Variants of a minibinder against a BadF-type ATPase domain protein

The target is the ATPase BadF/BadG/BcrA/BcrD type domain-containing protein from Propionibacteriaceae.

Target sequence: MNRTSTGCVLGIDVGGTGIRLRGVRRGRETAVEERRAIRRTGSGIDIAALADAITRLARTGAVDLDAHGIRALCVGTTGVPGPIDPDELAEALRQRLGAARIAIAGDALTSHVGALTGEPGVIVAAGTGAIALGTDLAGIWNRVDGWGYLAGDEGSGSWIGRQGLQLALRALDGRSPGSPLLLEFALQQWGDADTLIKELYRAESPAQQLAGFCPAVAQAARRGDEHARAIWTSAGTALGQAAAAASAGLPPVITWAGSMFNAGELLLEPFWSEVRRTLPTAERRAPRGRSVDGALQLAERLVAGTLPVPASGFLHTYG

Starting binder sequence: GLSRSDVEDDVRELERRVLNALKDKVKSPDDRDYIKIVDVDGDEVKVNIIIILPDGEVYEFNF

Structure prediction before any mutation:
């Protein structure tokens, strides 16, 4: 029996809260989630360690792996496009799992496919960072933002946290405008300004440290702090502008993903206000699935021969 | 038969119950690693949740 014709199909999501896997064979489904995967390295990613973690989950959750093998798998992960070499990751997975076909995808793409079930449109993904991706999974690939916390990721948790800390520190040293309430929250979180700055510079992930202040900015906004409200309005506006730019040449179907949207109307209201202003015919579409679901669909498309030839940095196929 | 999406709410509730049962042993959501396995085969759903604490103590729940 050719293992590639009877094996399972796997979708894998390498995210900030862990690794998720879905597997399917002949209608039997599995889902495995491991929290606190290997993503603790700062700017560097150990491809071998990542492949080991994915392999562990695949062996735990893949239906009859040893008997039938893997027809296809898709890994969606941060760092694609970016610091992860998809060729290296794919080879590491082939060596460990022997999968017949492999796709390596950016998490913005797997989120898009999961949320829109493979249909054309735009996703705005906002967590610690922010990016908008518009695609029809064919010829149109519109990336907007995703440049990182130093110069981009406008409207993300790191962006909001940094804006809030700037207002807190301006209040501390007597500059106007500043926010005494945000200063109170920053001192509660770090004790004093010297500790705050030391911890930001020493952090393995400064972006996550900055994003860690985002809840305080939300609390200040809900308590009526006008500067905190302005930060959230600006964040929603920036994300809406990214959605509009990403929609070029596509049906204006707009969805979203990521923890920043747990802020509810604080973020969603200014976001949709900006989308409506720039794309009056836009359709607001609540996400129908997660990144792991999108990864599974891409792997299924790879098996079915319905996946386009990759021409962007968001999708790489092997086998 | 049933798919994982058909049972997602039930699985989420089981996970919530497990995490709540361990709240006195886990002081923060970040103090643990866990593996959640859901296997759906026709009408059968099996859920295995494995929690690994920082001190290496392991708790396993099968449903």
């Amino acid at each position: 029996m050719n293992r590639t014709s009877t094996g399972c199909v796997l979708g894998i999501d390498v995210g900030g809260t862990g690794i998720r896997l879905r597997g399917v064979r002949r209608g039997r489904e599995t889902a495995v989630e491991e929290r606190r995967a290997i993503r603790r390295t700062g700017s560097g990613i150990d491809i071998a360690a990542l492949a080991d973690a994915i392999t562990r989950l695949a062996r735990t959750g893949a239906v009859d792996l040893d008997a039938h093998g893997i027809r296809a798998l898709c890994v969606g992960t941060t760092g694609v496009p970016g610091p992860i070499d998809p060729d290296e990751l794919a080879e590491a997975l082939r060596q460990r799992l022997g999968a017949a076909r492999i796709a390596i995808a950016g998490d913005a793409l797997t989120s898009h496919v999961g949320a829109l079930t493979g249909e054309p449109g735009v996703i705005v993904a906002a967590g610690t960072g922010a990016i908008a991706l518009g695609t029809d999974l064919a010829g149109i690939w519109n990336r907007v933002d995703g440049w990182g916390y130093l110069a981009g990721d406008e409207g993300s948790g790191s962006w909001i946290g940094r804006q809030g800390l700037q207002l807190a520190l301006r209040a501390l040293d007597g500059r106007s405008p500043g926010s005494p309430l945000l200063l109170e929250f920053a001192l509660q979180q770090w004790g004093d300004a010297d500790t705050l700055i030391k911890e930001l510079y020493r952090a393995e992930s400064p972006a996550q440290q900055l994003a860690g202040f985002c809840p305080a900015v939300a609390q200040a906004a809900r308590r009526g702090d006008e500067h905190a409200r302005a930060i959230w309005t600006s964040a929603g506006t920036a994300l809406g502008q990214a959605a509009a730019a990403a929609s070029a040449g596509l049906p204006p179907v707009i969805t979203w993903a990521g923890s920043m949207f747990n802020a509810g109307e604080l973020l969603l209201e200014p976001f949709w206000s900006e989308v409506r202003r720039t794309l009056p015919t836009a359709e607001r579409r609540a996400p129908r699935g997660r990144s792991v679901d999108g990864a599974l669909q891409l792997a299924e498309r790879l098996v079915a021969g319905t996946l386009p030839v990759p021409a962007s940095g968001f999708l790489h196929t092997y086998g | 038969g049933l798919s994982r999406s058909d049972v997602e709410d039930d699985v989420r509730e089981l996970e919530r119950r497990v995490l709540n049962a361990l709240k006195d042993k886990v002081k923060s959501p970040d103090d643990r690693d866990y593996i959640k396995i859901v296997d759906v085969d026709g009408d059968e759903v099996k859920v295995n949740i494995i929690i690994i604490l920082p001190d290496g103590e392991v708790y396993e729940f099968n449903f």

Every structure and every effect on binding described here is computed, not measured.

1. Would V38P, which replaces a binder strand valine whose backbone hydrogen-bonds to that of target Ala31, hurt the binder's grip? Yes, it is predicted to weaken binding, and the starting design remains the reference. The variant cannot be placed on the target with any certainty, so its contacts are unknown. Proline has no amide hydrogen and fits poorly within a strand, so it probably disrupts the backbone pairing between the two proteins.

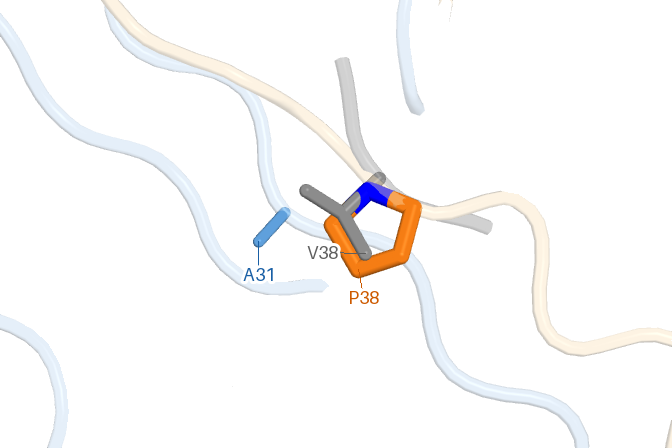
V38P is laid onto the earlier design's pose beside target Ala31, with the old side chain gray, the new one orange and the target blue. Throughout, dashed lines are the polar contacts of just the one model drawn; only those that persist from model to model count as bonds in the text.

2. What does D30M mean for binding, given that Asp30, in a binder loop, makes a backbone hydrogen bond to target Arg36? Predicted binding is essentially unaltered, and the edit is not kept. Met30 only grazes target Ala37, while binder Arg32 no longer lies near the like charge of target Arg35. Either the lost bond matters little, or the eased repulsion makes up for it.

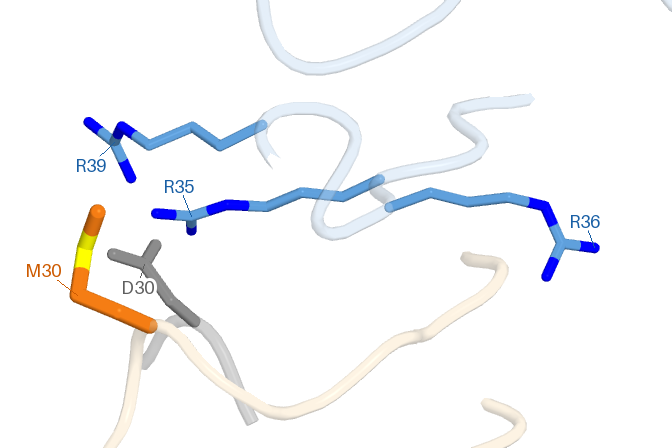
D30M is shown with target Arg35, Arg36 and Arg39.

3. Arg4, in the binder's helix, makes a backbone hydrogen bond to target Glu29, rests on Ala31 and lies close to the target's positive Arg290. Would ordering R4I give a better binder? Yes, a far better one by prediction, and it becomes the reference. Ile4 keeps the hydrogen bond and nestles against target Arg22, Glu29, Thr30 and Ala31. Farther away, binder Asp30 meets target Ile38, and binder Arg32 and Asp33 hydrogen-bond to the backbone of target Ala37. The likely explanation is that a compact hydrophobic side chain fills this patch without bringing positive charge toward the target's arginines.

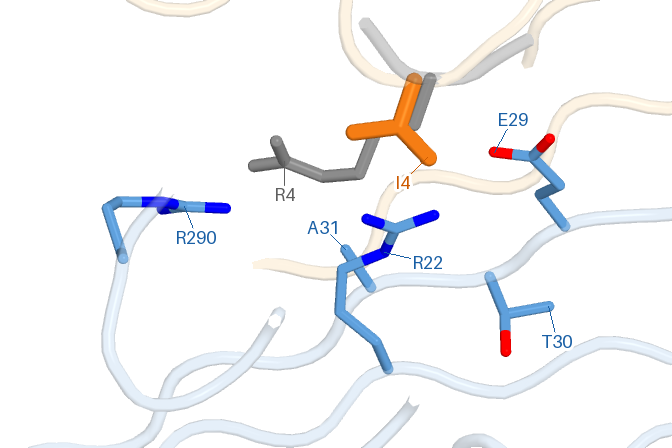
R4I is shown with target Arg22, Glu29, Thr30, Ala31 and Arg290.

4. Binder Asp39, on the strand, forms a salt bridge with target Arg28 and leans on Thr30. What does D39V do to the interaction? It loosens the modelled interaction, so Asp39 stays. Val39 touches both target residues but cannot form the salt bridge. Although valine generally suits strands, its packing seems a poor substitute for negative charge near Arg28.

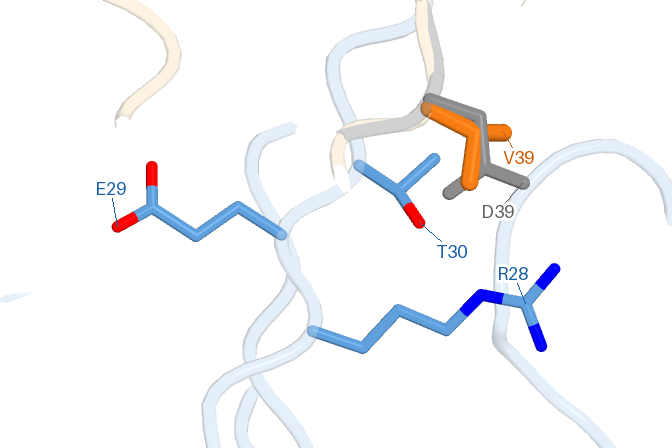
D39V is shown with target Arg28, Glu29 and Thr30.

5. Does I4D, which replaces the helix isoleucine lying against target Arg22, Glu29, Thr30 and Ala31, enhance binding? No, it greatly reduces predicted binding, and the reference keeps Ile4. Asp4 finds no lasting contact with the target. Binder Leu2 takes up contact with target Glu29 and Thr30, but the contacts with target Ala37 and Ile38 that accompanied Ile4 disappear. Since both arginine and aspartate fare much worse than isoleucine, this position probably needs hydrophobic packing, which reversing the original charge cannot supply.

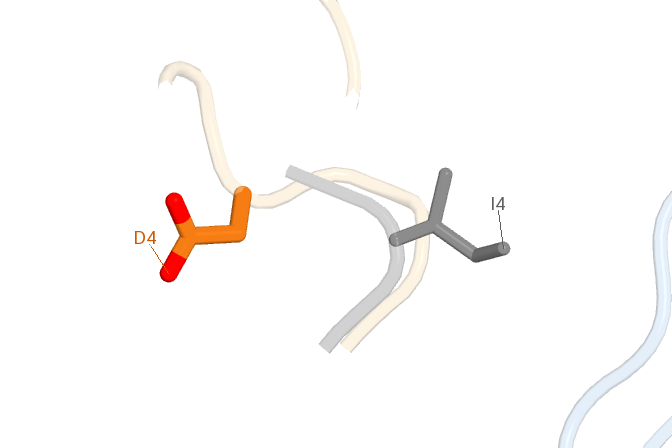
I4D is shown with the old binder laid onto the new pose and no target residue near enough to draw.

6. Would D41N, at a binder strand aspartate that rests against target Arg28, hurt the grip on the target? No, binding is expected to hold steady, and the reference is unchanged. Asn41 rests against Arg28 too. Elsewhere, target Arg35 gains a backbone hydrogen bond with binder Pro29 and a salt bridge with binder Asp30, while binder Arg32 loses its backbone bond to target Ala37. The charge at position 41 appears dispensable, perhaps because binder Asp39 already pairs with Arg28.

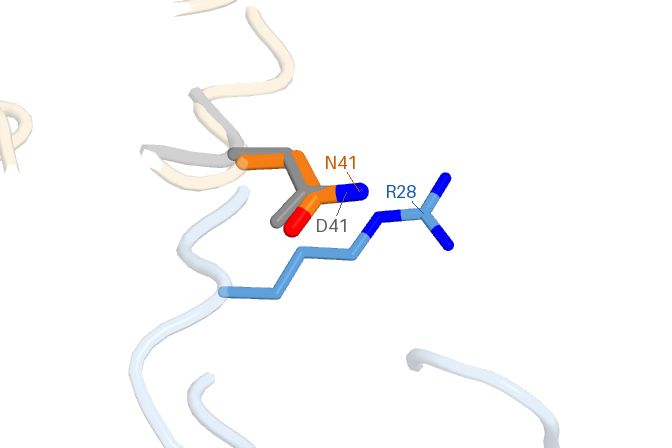
D41N is shown beside target Arg28.

7. Binder Arg32, in the loop before the strand, shares a backbone hydrogen bond with target Ala37. What is the consequence of R32Y? Computed binding is enhanced, and the new reference carries R4I/R32Y. Tyr32 lies against target Arg35 and hydrogen-bonds to it, and at the strand's other end binder Gly42 pairs with the backbone of target Gly27. A neutral aromatic residue is plausibly a better neighbour for Arg35 than another arginine, offering a flat surface without repulsion.

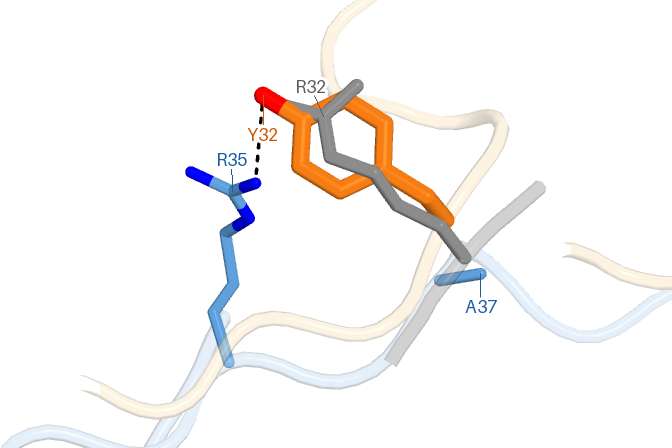
R32Y is shown with target Arg35 and Ala37.

8. What does V40A do to the interaction, given that binder Val40, on the strand, pairs backbone to backbone with target Glu29? It is predicted to loosen it, and the edit is dropped. Ala40 keeps that hydrogen bond, but the one between binder Gly42 and target Gly27 is lost. Valine's side chain branches next to the backbone and favors an extended chain, so it may hold this end of the strand in shape better than alanine does.

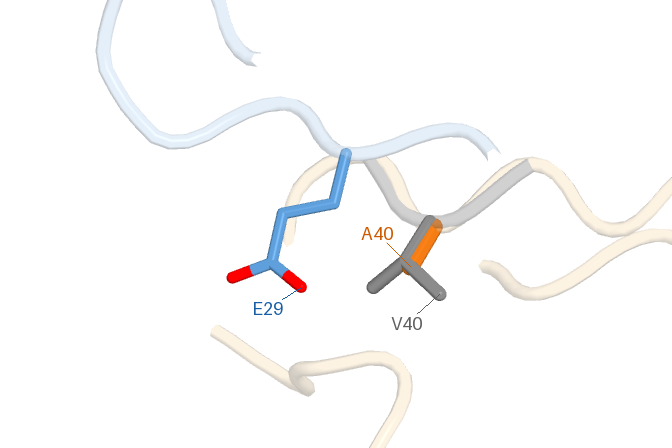
V40A is shown beside target Glu29.

9. Would ordering V40Y, which puts an aromatic ring at the same position opposite the backbone of target Glu29, give a better binder? No, the prediction is a worse binder, so Val40 stays. Tyr40 retains the backbone bond and adds packing against Glu29, but binder Ile4 loses touch with target Arg22. The bulky ring may disturb the seating of the helix. With both a smaller and a larger residue falling short, valine's size and shape seem to suit this position.

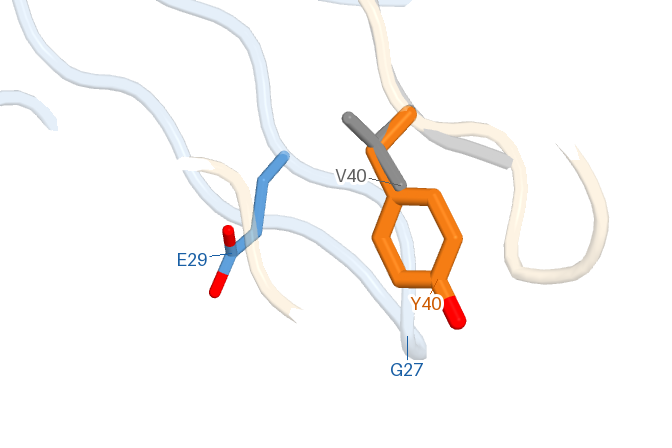
V40Y is shown with target Gly27 and Glu29.

10. Does I35P, at a binder strand isoleucine that lies against target Glu34, enhance binding? No, modelled binding falls sharply, and the reference stands. Pro35 makes only glancing contact with target Glu33 and Glu34, and the distant bond between binder Gly42 and target Gly27 is lost. Position 35 sits between binder residues that pair with the target's backbone, so proline probably distorts the strand as well as giving up isoleucine's packing.

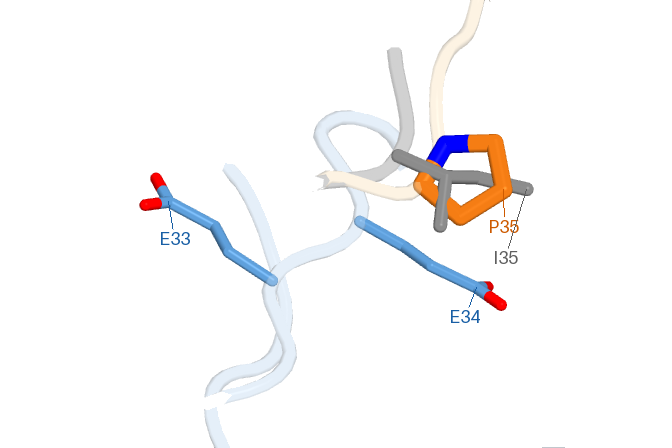
I35P is shown with target Glu33 and Glu34.

11. Binder Tyr34, on the strand, both pairs with the backbone of target Arg35 and presses against that residue. How does Y34L affect binding? Predicted binding is enhanced, making R4I/R32Y/Y34L the reference. Leu34 preserves both interactions, and Glu15 in the binder's helix gains a salt bridge with Arg35. Other shifts look less helpful: binder Tyr32 stops packing against Arg35, binder Gly42 loses its bond to target Gly27, and binder Glu8 and Lys36 approach like charges on target Asp293 and Arg35, respectively. The smaller leucine may give Arg35 room to reach Glu15, but these mixed changes do not fully explain the gain.

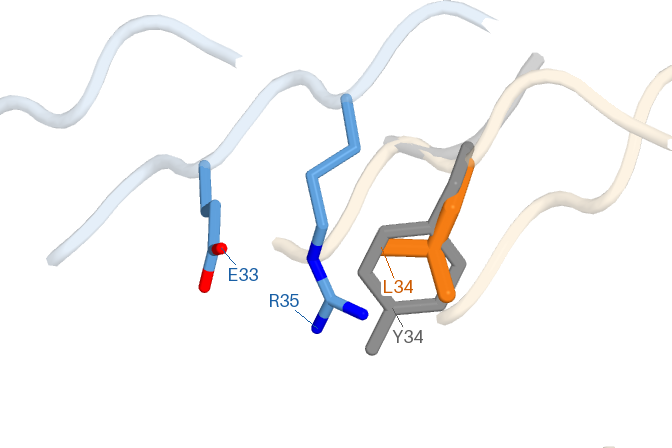
Y34L is shown with target Glu33 and Arg35.

12. Would I37F, which enlarges the binder strand residue resting on target Val32 and Thr60, give a better binder? No, an equivalent one is expected, and Ile37 is retained. Phe37 touches the same residues and also reaches target Thr30, while binder Lys36 gains packing against target Glu33. The site seems to accept either hydrophobic side chain, with no evident benefit from the added contact.

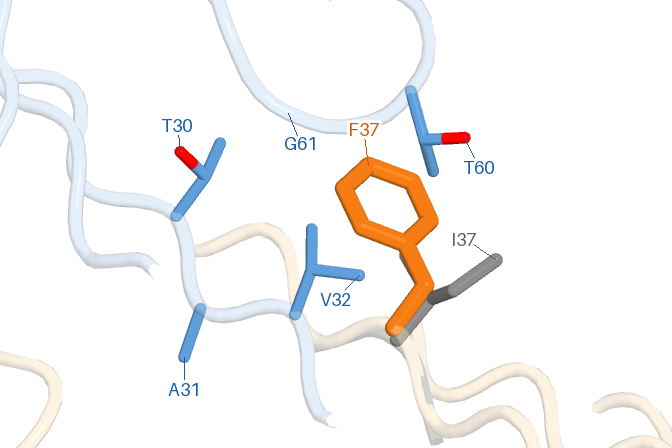
I37F is shown with target Thr30, Ala31, Val32, Thr60 and Gly61.

13. What does E15W, at the binder helix glutamate that forms a salt bridge with target Arg35, do to the interaction? It loosens the computed interaction, so Glu15 stays. Trp15 has no consistent partner on the target, and binder Asp33 also loses a salt bridge with target Arg36. The Tyr32 packing and Gly42 backbone bond return, binder Asp41 forms a salt bridge with target Arg28, and the like-charge encounters of binder Glu8 and Lys36 ease. That these gains do not compensate suggests that the salt bridges to Arg35 and Arg36 matter more.

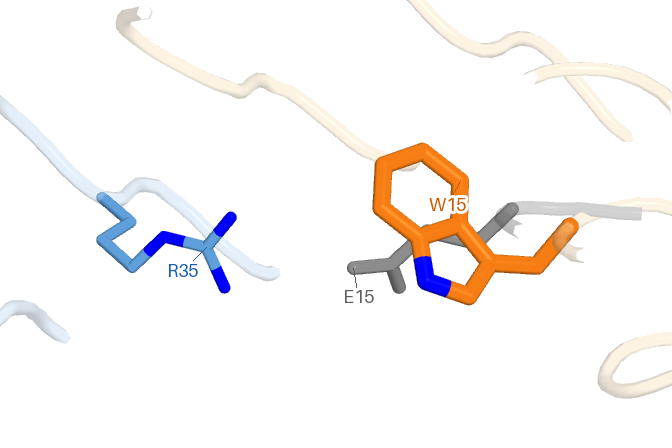
E15W is shown with target Arg35.

14. Does D39E, which lengthens the binder strand acid that pairs with target Arg28 and touches Thr30, enhance binding? No, predicted binding is about the same, and the edit is not carried forward. Glu39 still touches Thr30, but the salt bridge to Arg28 passes to binder Asp41. No such replacement appears with D39V, which suggests that Arg28 needs an acidic partner and that either position can provide it.

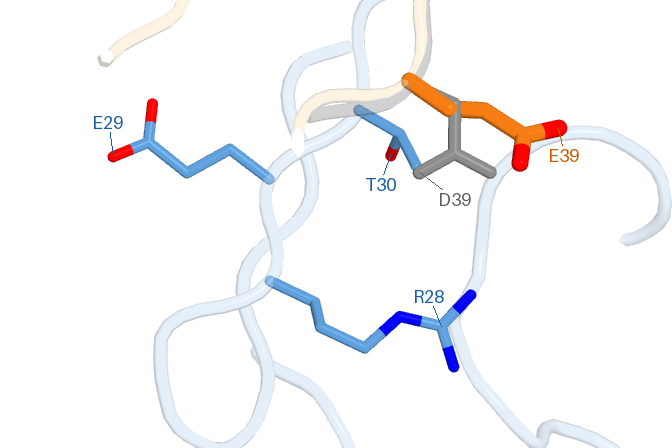
D39E is shown with target Arg28, Glu29 and Thr30.

The best design overall is R4I/R32Y/Y34L. It is predicted to bind far better than the starting design, and its interface is modelled with confidence.

Final binder sequence: GLSISDVEDDVRELERRVLNALKDKVKSPDDYDLIKIVDVDGDEVKVNIIIILPDGEVYEFNF

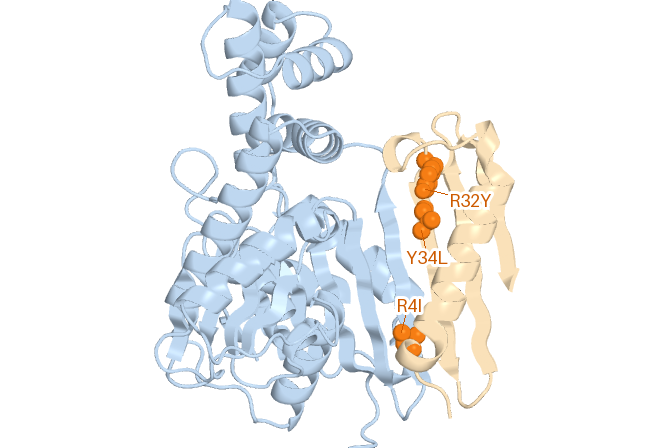
The whole final complex is shown with the target pale blue, the binder pale orange and the side chains that differ from the start as orange spheres.

The predictions favor a binder that lays a strand alongside the target's, with binder positions 34, 36, 38 and 40 pairing with the backbones of target Arg35, Glu33, Ala31 and Glu29. Along that strand they prefer leucine to tyrosine at 34, accept isoleucine or phenylalanine at 37 against target Val32 and Thr60, and prefer valine at 40. The largest predicted gain comes from isoleucine at helix position 4, against target Arg22 and Glu29 through Ala31. Tyrosine is favored over arginine at loop position 32, although its direct contacts do not persist in the final model.

They also favor opposite charges facing the target's exposed side chains: binder Glu15 for target Arg35, and an acid at binder position 39, with Asp41 as an alternative partner, for target Arg28. Binder Asp33 and Lys36 pair with target Arg36 and Glu33 in the same way, though neither is tested by an edit. What the predictions argue against is proline at binder position 35 or 38, a charged residue at 4, alanine or tyrosine at 40, and a hydrophobic replacement for the acid at 15 or 39.